# Side-chain swaps in a nanobody against a Cytophagales haloacid dehalogenase

## The starting design

The starting design is a 124-residue nanobody (VHH) that sits against a type II haloacid dehalogenase from Cytophagales, mainly through its CDR3 loop. All complexes described here are computer models, and the binding outcomes are predicted from them rather than measured.

Target: MPVFSRPRALVFDVNETLLDMSPVKQAFLETFDTEFAFTYWFSLMLQYSLVDTVSGSYHTFPQIGEAVLKMTTEFFNRPLSEEVQKQLLHTMAHLPPHPDVEDGLQQLRQAGFRLAALTNSPGDSLSQHMQQTGLGHYFEGLWTVDDVQVFKPSPKTYQLALSRLGLGPQETMMVAAHGWDIAGAARVGMQTAFIARNGQSVYPLATPATLTGDTVGAIARQLIAH

Starting binder: QVQLQESGGGLVQAGGSLRLSCATSTHISSLNTLAWFRQAPGKEREFVAVLRNNIDATDYANSVKNRFTISRDNAKNTVYLQMNSLKPEDTAVYYCAATTTPTGGWSVRAFDNWGQGTQVTVSS

In silico complex, binder last:
Amino acid sequence: MPVFSRPRALVFDVNETLLDMSPVKQAFLETFDTEFAFTYWFSLMLQYSLVDTVSGSYHTFPQIGEAVLKMTTEFFNRPLSEEVQKQLLHTMAHLPPHPDVEDGLQQLRQAGFRLAALTNSPGDSLSQHMQQTGLGHYFEGLWTVDDVQVFKPSPKTYQLALSRLGLGPQETMMVAAHGWDIAGAARVGMQTAFIARNGQSVYPLATPATLTGDTVGAIARQLIAH
Amino acid sequence: QVQLQESGGGLVQAGGSLRLSCATSTHISSLNTLAWFRQAPGKEREFVAVLRNNIDATDYANSVKNRFTISRDNAKNTVYLQMNSLKPEDTAVYYCAATTTPTGGWSVRAFDNWGQGTQVTVSS
Repeated sequence: MPVFSRPRALVFDVNETLLDMSPVKQAFLETFDTEFAFTYWFSLMLQYSLVDTVSGSYHTFPQIGEAVLKMTTEFFNRPLSEEVQKQLLHTMAHLPPHPDVEDGLQQLRQAGFRLAALTNSPGDSLSQHMQQTGLGHYFEGLWTVDDVQVFKPSPKTYQLALSRLGLGPQETMMVAAHGWDIAGAARVGMQTAFIARNGQSVYPLATPATLTGDTVGAIARQLIAH
Repeated sequence: QVQLQESGGGLVQAGGSLRLSCATSTHISSLNTLAWFRQAPGKEREFVAVLRNNIDATDYANSVKNRFTISRDNAKNTVYLQMNSLKPEDTAVYYCAATTTPTGGWSVRAFDNWGQGTQVTVSS
């Protein structure tokens, strides 16, 4: 048995981890005629969130998404009307949860874990998604990087969550489908659970995740058995 | 510190209705999130309904959706839970909860202000 204590709280990433991004991937495929377009666009979103963070500027994740969509249309030599661009961005605002998520959250709450969410998206977007999906009643906190004006994986974002929970990093677990998020959380001393959603990988140079599983339920069963 | 006091509980036959009230000690406009929870004997306190006060948005537990309605009366500083089509499974102590914190979710732990509870008993 690995030497780790059962965490008191889990902090969840939202996009792809809890919310299924397949509808926006499909919308990009239909618009750009290649599966690569969504990957390019979303990679630019992440890249320019880091540009903002290291350069001391801040724009919201949707503002960056809109800006880098213009870069994406140029890269693929595919001019799009403003209406089509707005439709692509709007799809991000209405993502459904992955089918495993609610049952997994229920198991974790029944087992006594505290649950919170931490996202790069703005707070009004996060709150609206939690209302639309019916997931908000699982979480004691719905926190965003807007509150610290830097993006994940800046240590300030994870420190915000730890401060709000009133817990030390070893008492908490970051749960995420993105390798860069797992890497960032591990750097501040949190335990980590990687959810291997389709197309996602751990960062091989980072500290290995404490747990790995294919679903929220798989992570929950490992924690409850421990 | 906000004081909350529930009323309107009681005994009702299955299929009946009750309206619960929760008086608040402060203006409702100063509260970010208002909620009802319930606790049946031997069970943990569970979510029933929430009202996000500043955006007037509501959500409900699946077990009560389309039967219960949360509402408020700003002039009376009172939150309501209208409970229709009651079932024996709805038997519980019902608690009013509130927080001023805009960054919380609506799990039990998100709330720092609680009423003492009111008993609702639904007979078959």

Residues are numbered sequentially along each chain, not by an antibody scheme. In the binder's CDR3, Thr103, Gly105, Trp106 and Ser107 form backbone hydrogen bonds along the target's Gly136 to Leu142 stretch. Trp106 also rests against target Met130, Gln131 and His137, while binder Arg109 and Ala110 meet target Glu140. Outside this loop, CDR2 residue Arg52 hydrogen-bonds to target Ser127, and framework residue Phe47 touches target His137.

Each variant is built on the best design so far, called the current lead, and compared with it. All swaps are in the binder.

## S107R and R109Y

Binder Ser107 lies against target Tyr138 and Phe139 and hydrogen-bonds to the backbone of Phe139 and Glu140. Binder Arg109 forms a salt bridge with Glu140, although it is also close to the like-charged target Arg114.

The variant comes out behind in the prediction, and the starting design remains the lead. The nanobody adopts a different pose, with Arg107 making no stable contact and Tyr109 touching target Pro204. Losing the serine's hydrogen bonds or the salt bridge could explain the move, but the two effects cannot be separated.

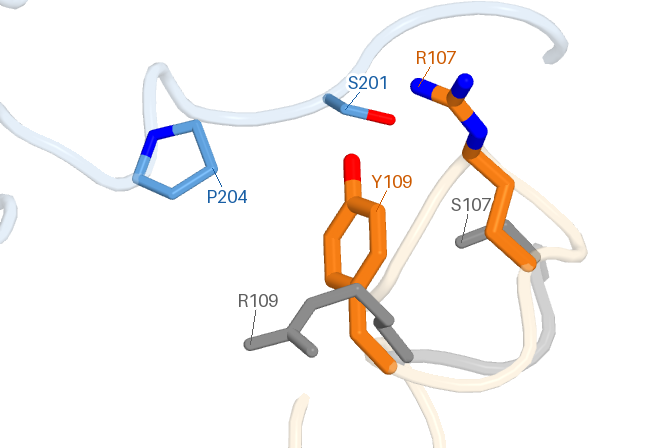
S107R and R109Y near target Ser201 and Pro204, with the old binder overlaid on the new pose, old side chains in gray, new ones in orange and target residues in blue. Each close-up shows one of several predicted models, with close polar atoms joined by dashes; only those that persist from model to model count as bonds in the text.

## T103R

Thr103, in CDR3, engages the target only through a backbone hydrogen bond with Leu142.

The swap is predicted to be strongly beneficial and gives a new lead. Arg103 keeps the backbone bond, extends along target Thr144 and forms a salt bridge with target Asp147. The likely advantage is a long, positive side chain that reaches an acidic group without disturbing the main chain.

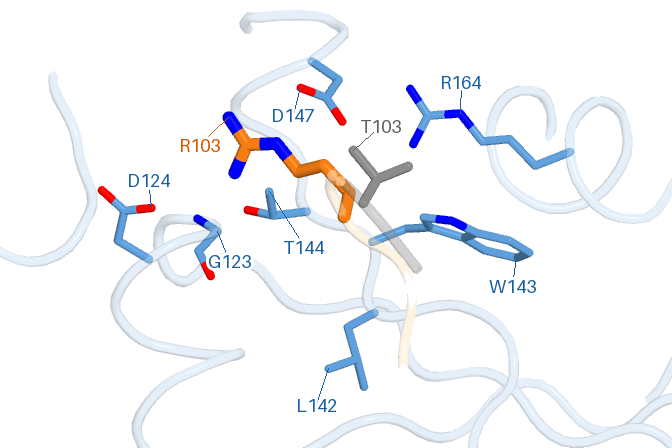
T103R with target Asp124, Leu142, Thr144 and Asp147.

## R52M

Arg52, in CDR2, hydrogen-bonds to target Ser127.

With methionine here, the variant comes out far ahead in the prediction and becomes the current lead. Met52 lies against target Gln131, and its CDR2 neighbors Asn54 and Ile55 now touch target Asp124, with Asn54 forming a hydrogen bond. Binder Ser107 loses its contact with target Tyr138. A flexible, uncharged side chain may let CDR2 settle closer to the helical surface, which would more than repay the lost bond to Ser127.

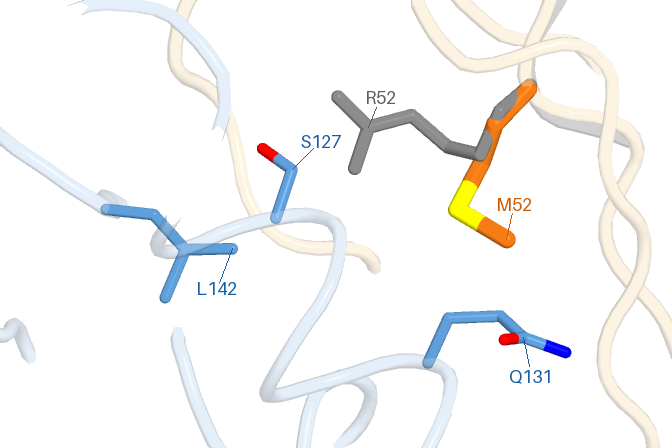
R52M with target Ser127, Gln131 and Leu142.

## S107N and V108E

In the current lead, Ser107 touches target Phe139 and hydrogen-bonds to the backbone of Phe139 and Glu140. Its neighbor Val108 has no consistent contact with the target.

This pair is predicted to be beneficial, and both swaps are carried forward. Asn107 keeps the backbone bond with Phe139, hydrogen-bonds to the Tyr138 backbone and fits against Tyr138, Phe139 and Glu140. Binder Arg103 also gains a backbone hydrogen bond to target Trp143. Glu108 makes no lasting contact, so the asparagine's amide is the more visible explanation, but neither swap is tested alone.

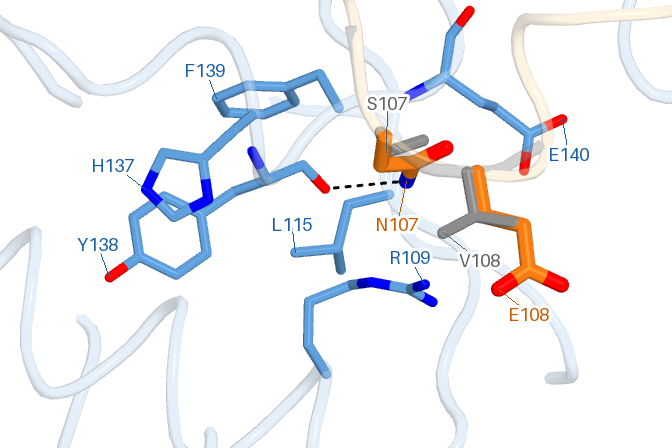
S107N and V108E with target His137, Tyr138, Phe139 and Glu140.

## R103T

Arg103 now forms salt bridges with target Asp124 and Asp147, lies against Gly123 and Thr144, and has backbone hydrogen bonds with Leu142 and Trp143. This variant restores the original threonine.

The reversion comes out behind in the prediction and is not kept. Thr103 retains the Leu142 bond and adds a hydrogen bond to target Arg164, but both salt bridges disappear. In CDR2, Asn54 lets go of target Asp124 and Ile55 leaves target Gln131. The arginine therefore appears to help seat CDR2 as well as supplying its own contacts.

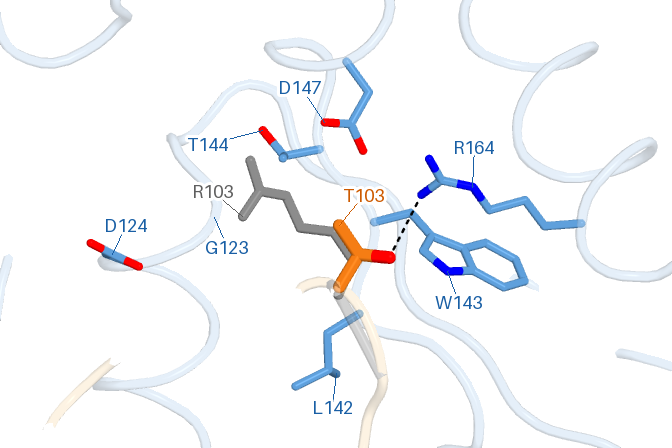
R103T with target Asp124, Leu142, Asp147 and Arg164.

## M52T and R103H

Met52 rests on target Gln131, and Arg103 bridges the target's Asp124 and Asp147.

Together these swaps are predicted to be deleterious, so the lead stands. Thr52 has no persistent target contact. His103 keeps the Leu142 backbone bond and touches Gly123, but forms no salt bridge, and binder Asn54 and Ile55 lose some of their packing. Both replacements are shorter, and histidine is mostly uncharged at neutral pH, so either swap could contribute.

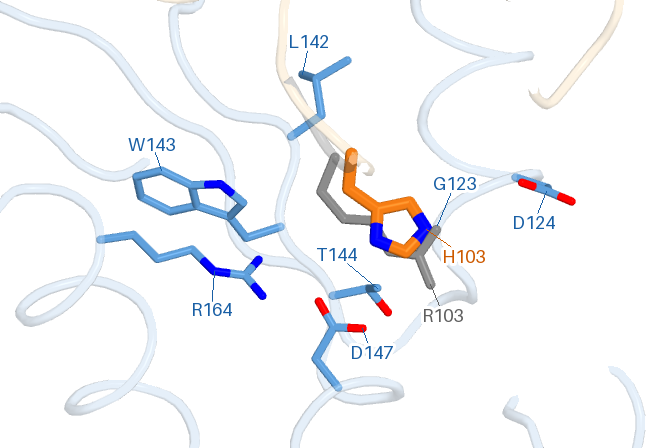
R103H with target Gly123, Asp124, Leu142 and Asp147.

## G105R and A110M

Gly105 forms a backbone hydrogen bond with target Glu140, and binder Ala110 sits against the same residue. Both swaps put long side chains in place of very small residues.

The variant falls far behind in the prediction and is dropped. It yields no reliable bound arrangement, so new contacts cannot be assigned. Crowding near Glu140 is plausible, though this pair does not show which swap is responsible.

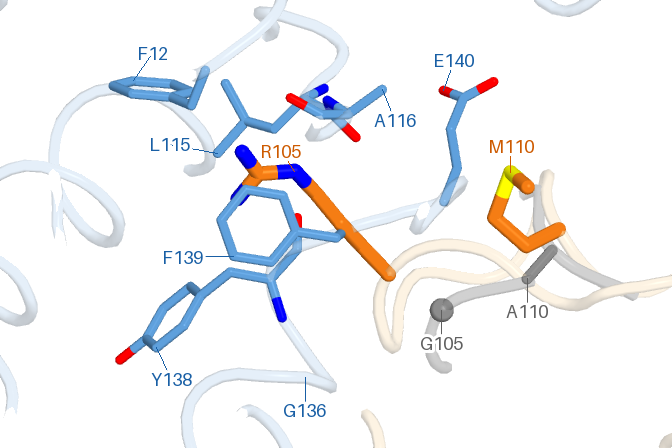
G105R and A110M overlaid on the earlier design's pose, near target Gly136, Tyr138, Phe139 and Glu140.

## R103F

Phenylalanine replaces the binder arginine that pairs with target Asp124 and Asp147 and runs along Thr144.

The predicted effect is strongly deleterious, and Arg103 stays. Phe103 touches target Gly123 and Asp124 and preserves the Leu142 backbone bond, but the salt bridges are gone. Binder Asn54 and Ile55 again lose packing, while Asn107 gains a contact with the target's Arg109. Bulk evidently does not substitute for charge, and a nonpolar ring beside an aspartate may be a further penalty.

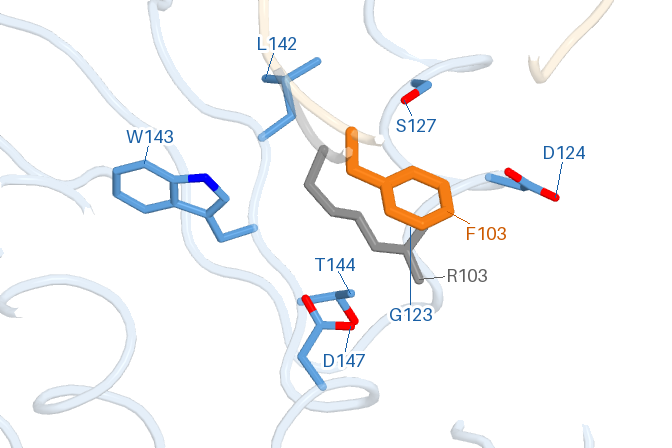
R103F with target Gly123, Asp124, Thr144 and Asp147.

## G105R and N107S

Gly105 bonds to the backbone of target Glu140, while Asn107 fits along target Tyr138, Phe139 and Glu140. Here arginine at 105 is combined with the original serine at 107.

This combination comes out far behind in the prediction, leaving the lead unchanged. The model cannot place the nanobody with confidence. Serine at 107 supports a bound pose in earlier leads, so the arginine is the likelier cause.

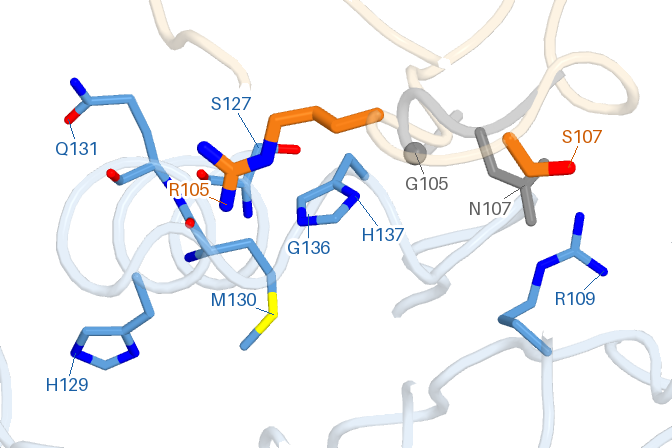
N107S and G105R overlaid on the earlier design's pose, near target Met130, Gln131, Gly136 and His137.

## N54L

Asn54, in CDR2, touches target Asp124 and hydrogen-bonds to it.

Leucine is predicted to be strongly deleterious and is not adopted. No dependable pose emerges. Leucine is close to asparagine in size but cannot donate a side-chain hydrogen bond, so it would probably shield the aspartate from water without offering it a partner.

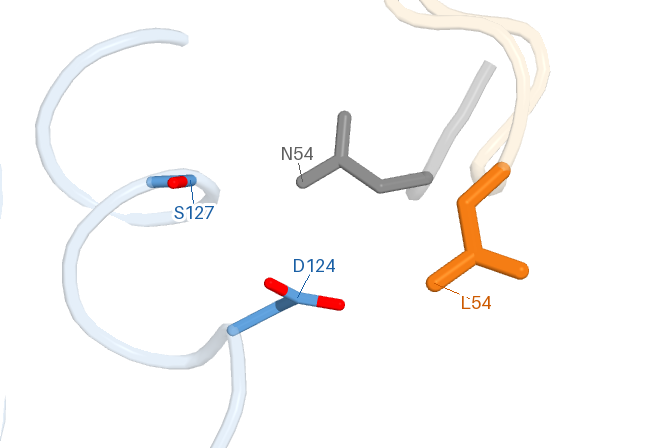
N54L overlaid on the earlier design's pose, with target Asp124 and Ser127.

## D59L

Asp59, in CDR2, only grazes target Met130, Gln131 and Gly134.

The variant comes out far behind the current lead in the prediction and is set aside. Leu59 makes firmer contact with Gly134, but binder Asn54 and Ile55 both lose their hold on target Asp124. A branched, nonpolar side chain at this edge may shift CDR2, trading a useful interaction for a minor one.

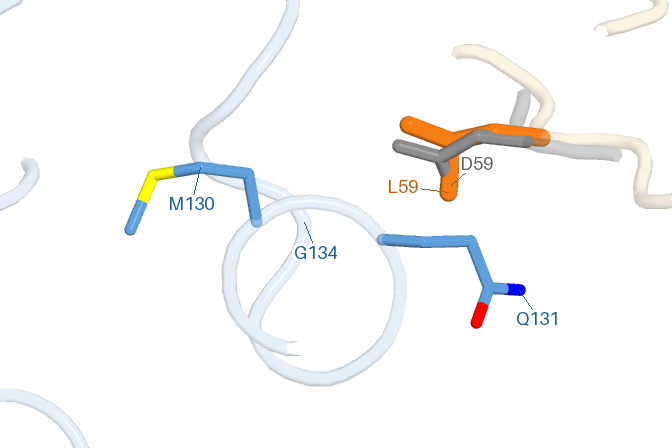
D59L with target Met130, Gln131 and Gly134.

## D59G and G105N

These swaps remove the side chain of Asp59, which brushes target Met130, Gln131 and Gly134, and add one at Gly105, the backbone partner of target Glu140.

The pair is predicted to be strongly deleterious, and the lead is retained. The binder's placement is too uncertain for contacts to be read. Even a medium-sized residue may be too much at 105, although added flexibility from Gly59 could also matter.

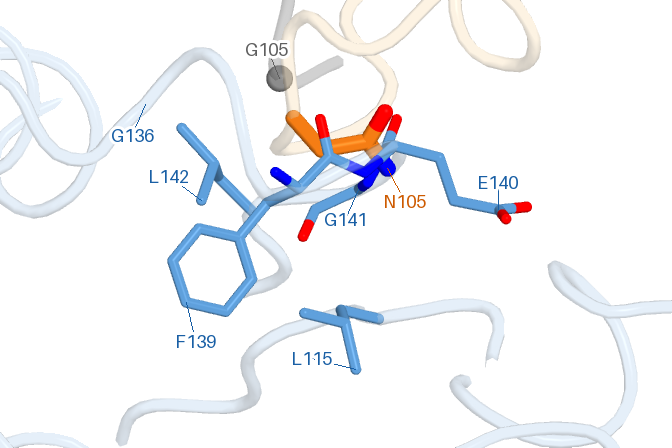
G105N overlaid on the earlier design's pose, with target Phe139, Glu140, Gly141 and Leu142.

## G105R

Arginine now replaces Gly105, with its backbone hydrogen bond to target Glu140, as the only change.

The single swap comes out far behind in the prediction and is discarded. Again there is no trustworthy pose, so G105R is enough to produce the disruption seen in both pairs containing it. Glycine probably allows a close backbone approach, or a loop shape, that larger residues cannot match, even with an acidic residue nearby.

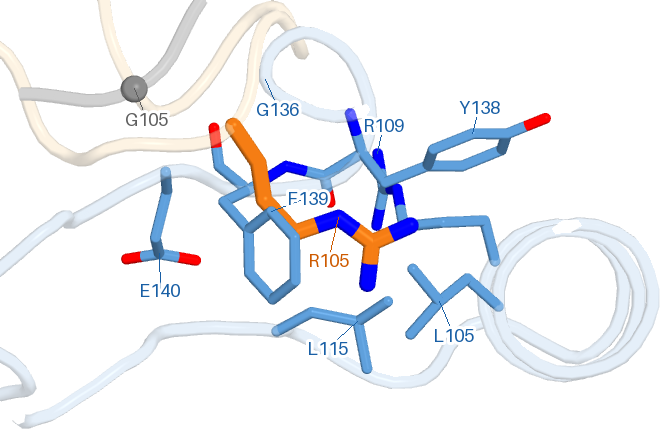
G105R overlaid on the earlier design's pose, with target Leu115, Gly136, Phe139 and Glu140.

## D59S

Serine replaces Asp59, which makes only glancing contact with target Met130, Gln131 and Gly134.

The swap is predicted to be roughly neutral, and the lead keeps Asp59. Ser59 just brushes Gln131. The negative charge thus seems dispensable, and the result with leucine more likely reflects its bulk or nonpolar character.

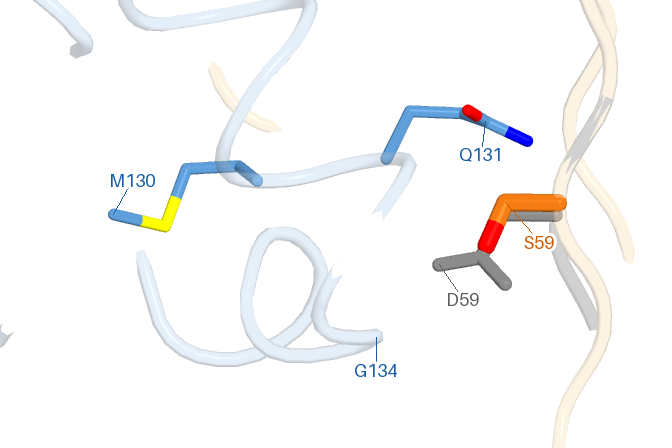
D59S with target Met130, Gln131 and Gly134.

## The final design

The best design overall carries R52M, T103R, S107N and V108E. It comes out far ahead of the start in the prediction, with a confidently modeled interface.

Final binder: QVQLQESGGGLVQAGGSLRLSCATSTHISSLNTLAWFRQAPGKEREFVAVLMNNIDATDYANSVKNRFTISRDNAKNTVYLQMNSLKPEDTAVYYCAATTTPRGGWNERAFDNWGQGTQVTVSS

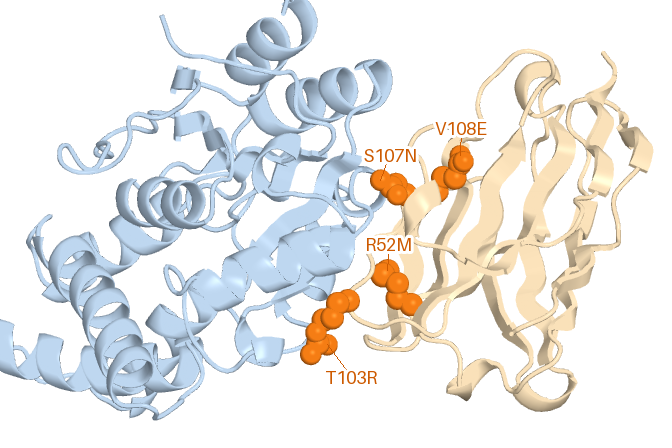
The final complex, with the target in pale blue, the binder in pale orange and side chains that differ from the start as orange spheres.

## What this target wants from a binder

The predictions favor a CDR3 that hydrogen-bonds closely along the target backbone from Gly136 to Trp143. Glycine suits binder position 105, and every variant replacing it loses a reliable pose. Asparagine fits at 107, although its benefit is seen only together with Glu108. Trp106, against target Met130, Gln131 and His137, contributes extensive contact but is never varied. Binder Arg109 and Ala110 remain against target Glu140 and are changed only in pairs, so their individual roles are unresolved.

At the target's acidic patch, the predictions favor a long, positive side chain at binder 103 to reach Asp124 and Asp147, and a hydrogen-bonding residue such as asparagine at 54. Methionine at 52 appears to help CDR2 lie along the helical surface around target Gln131, while position 59 accepts aspartate or serine. They argue against enlarging Gly105, removing the charge at 103, and placing nonpolar residues such as leucine at 54 or 59.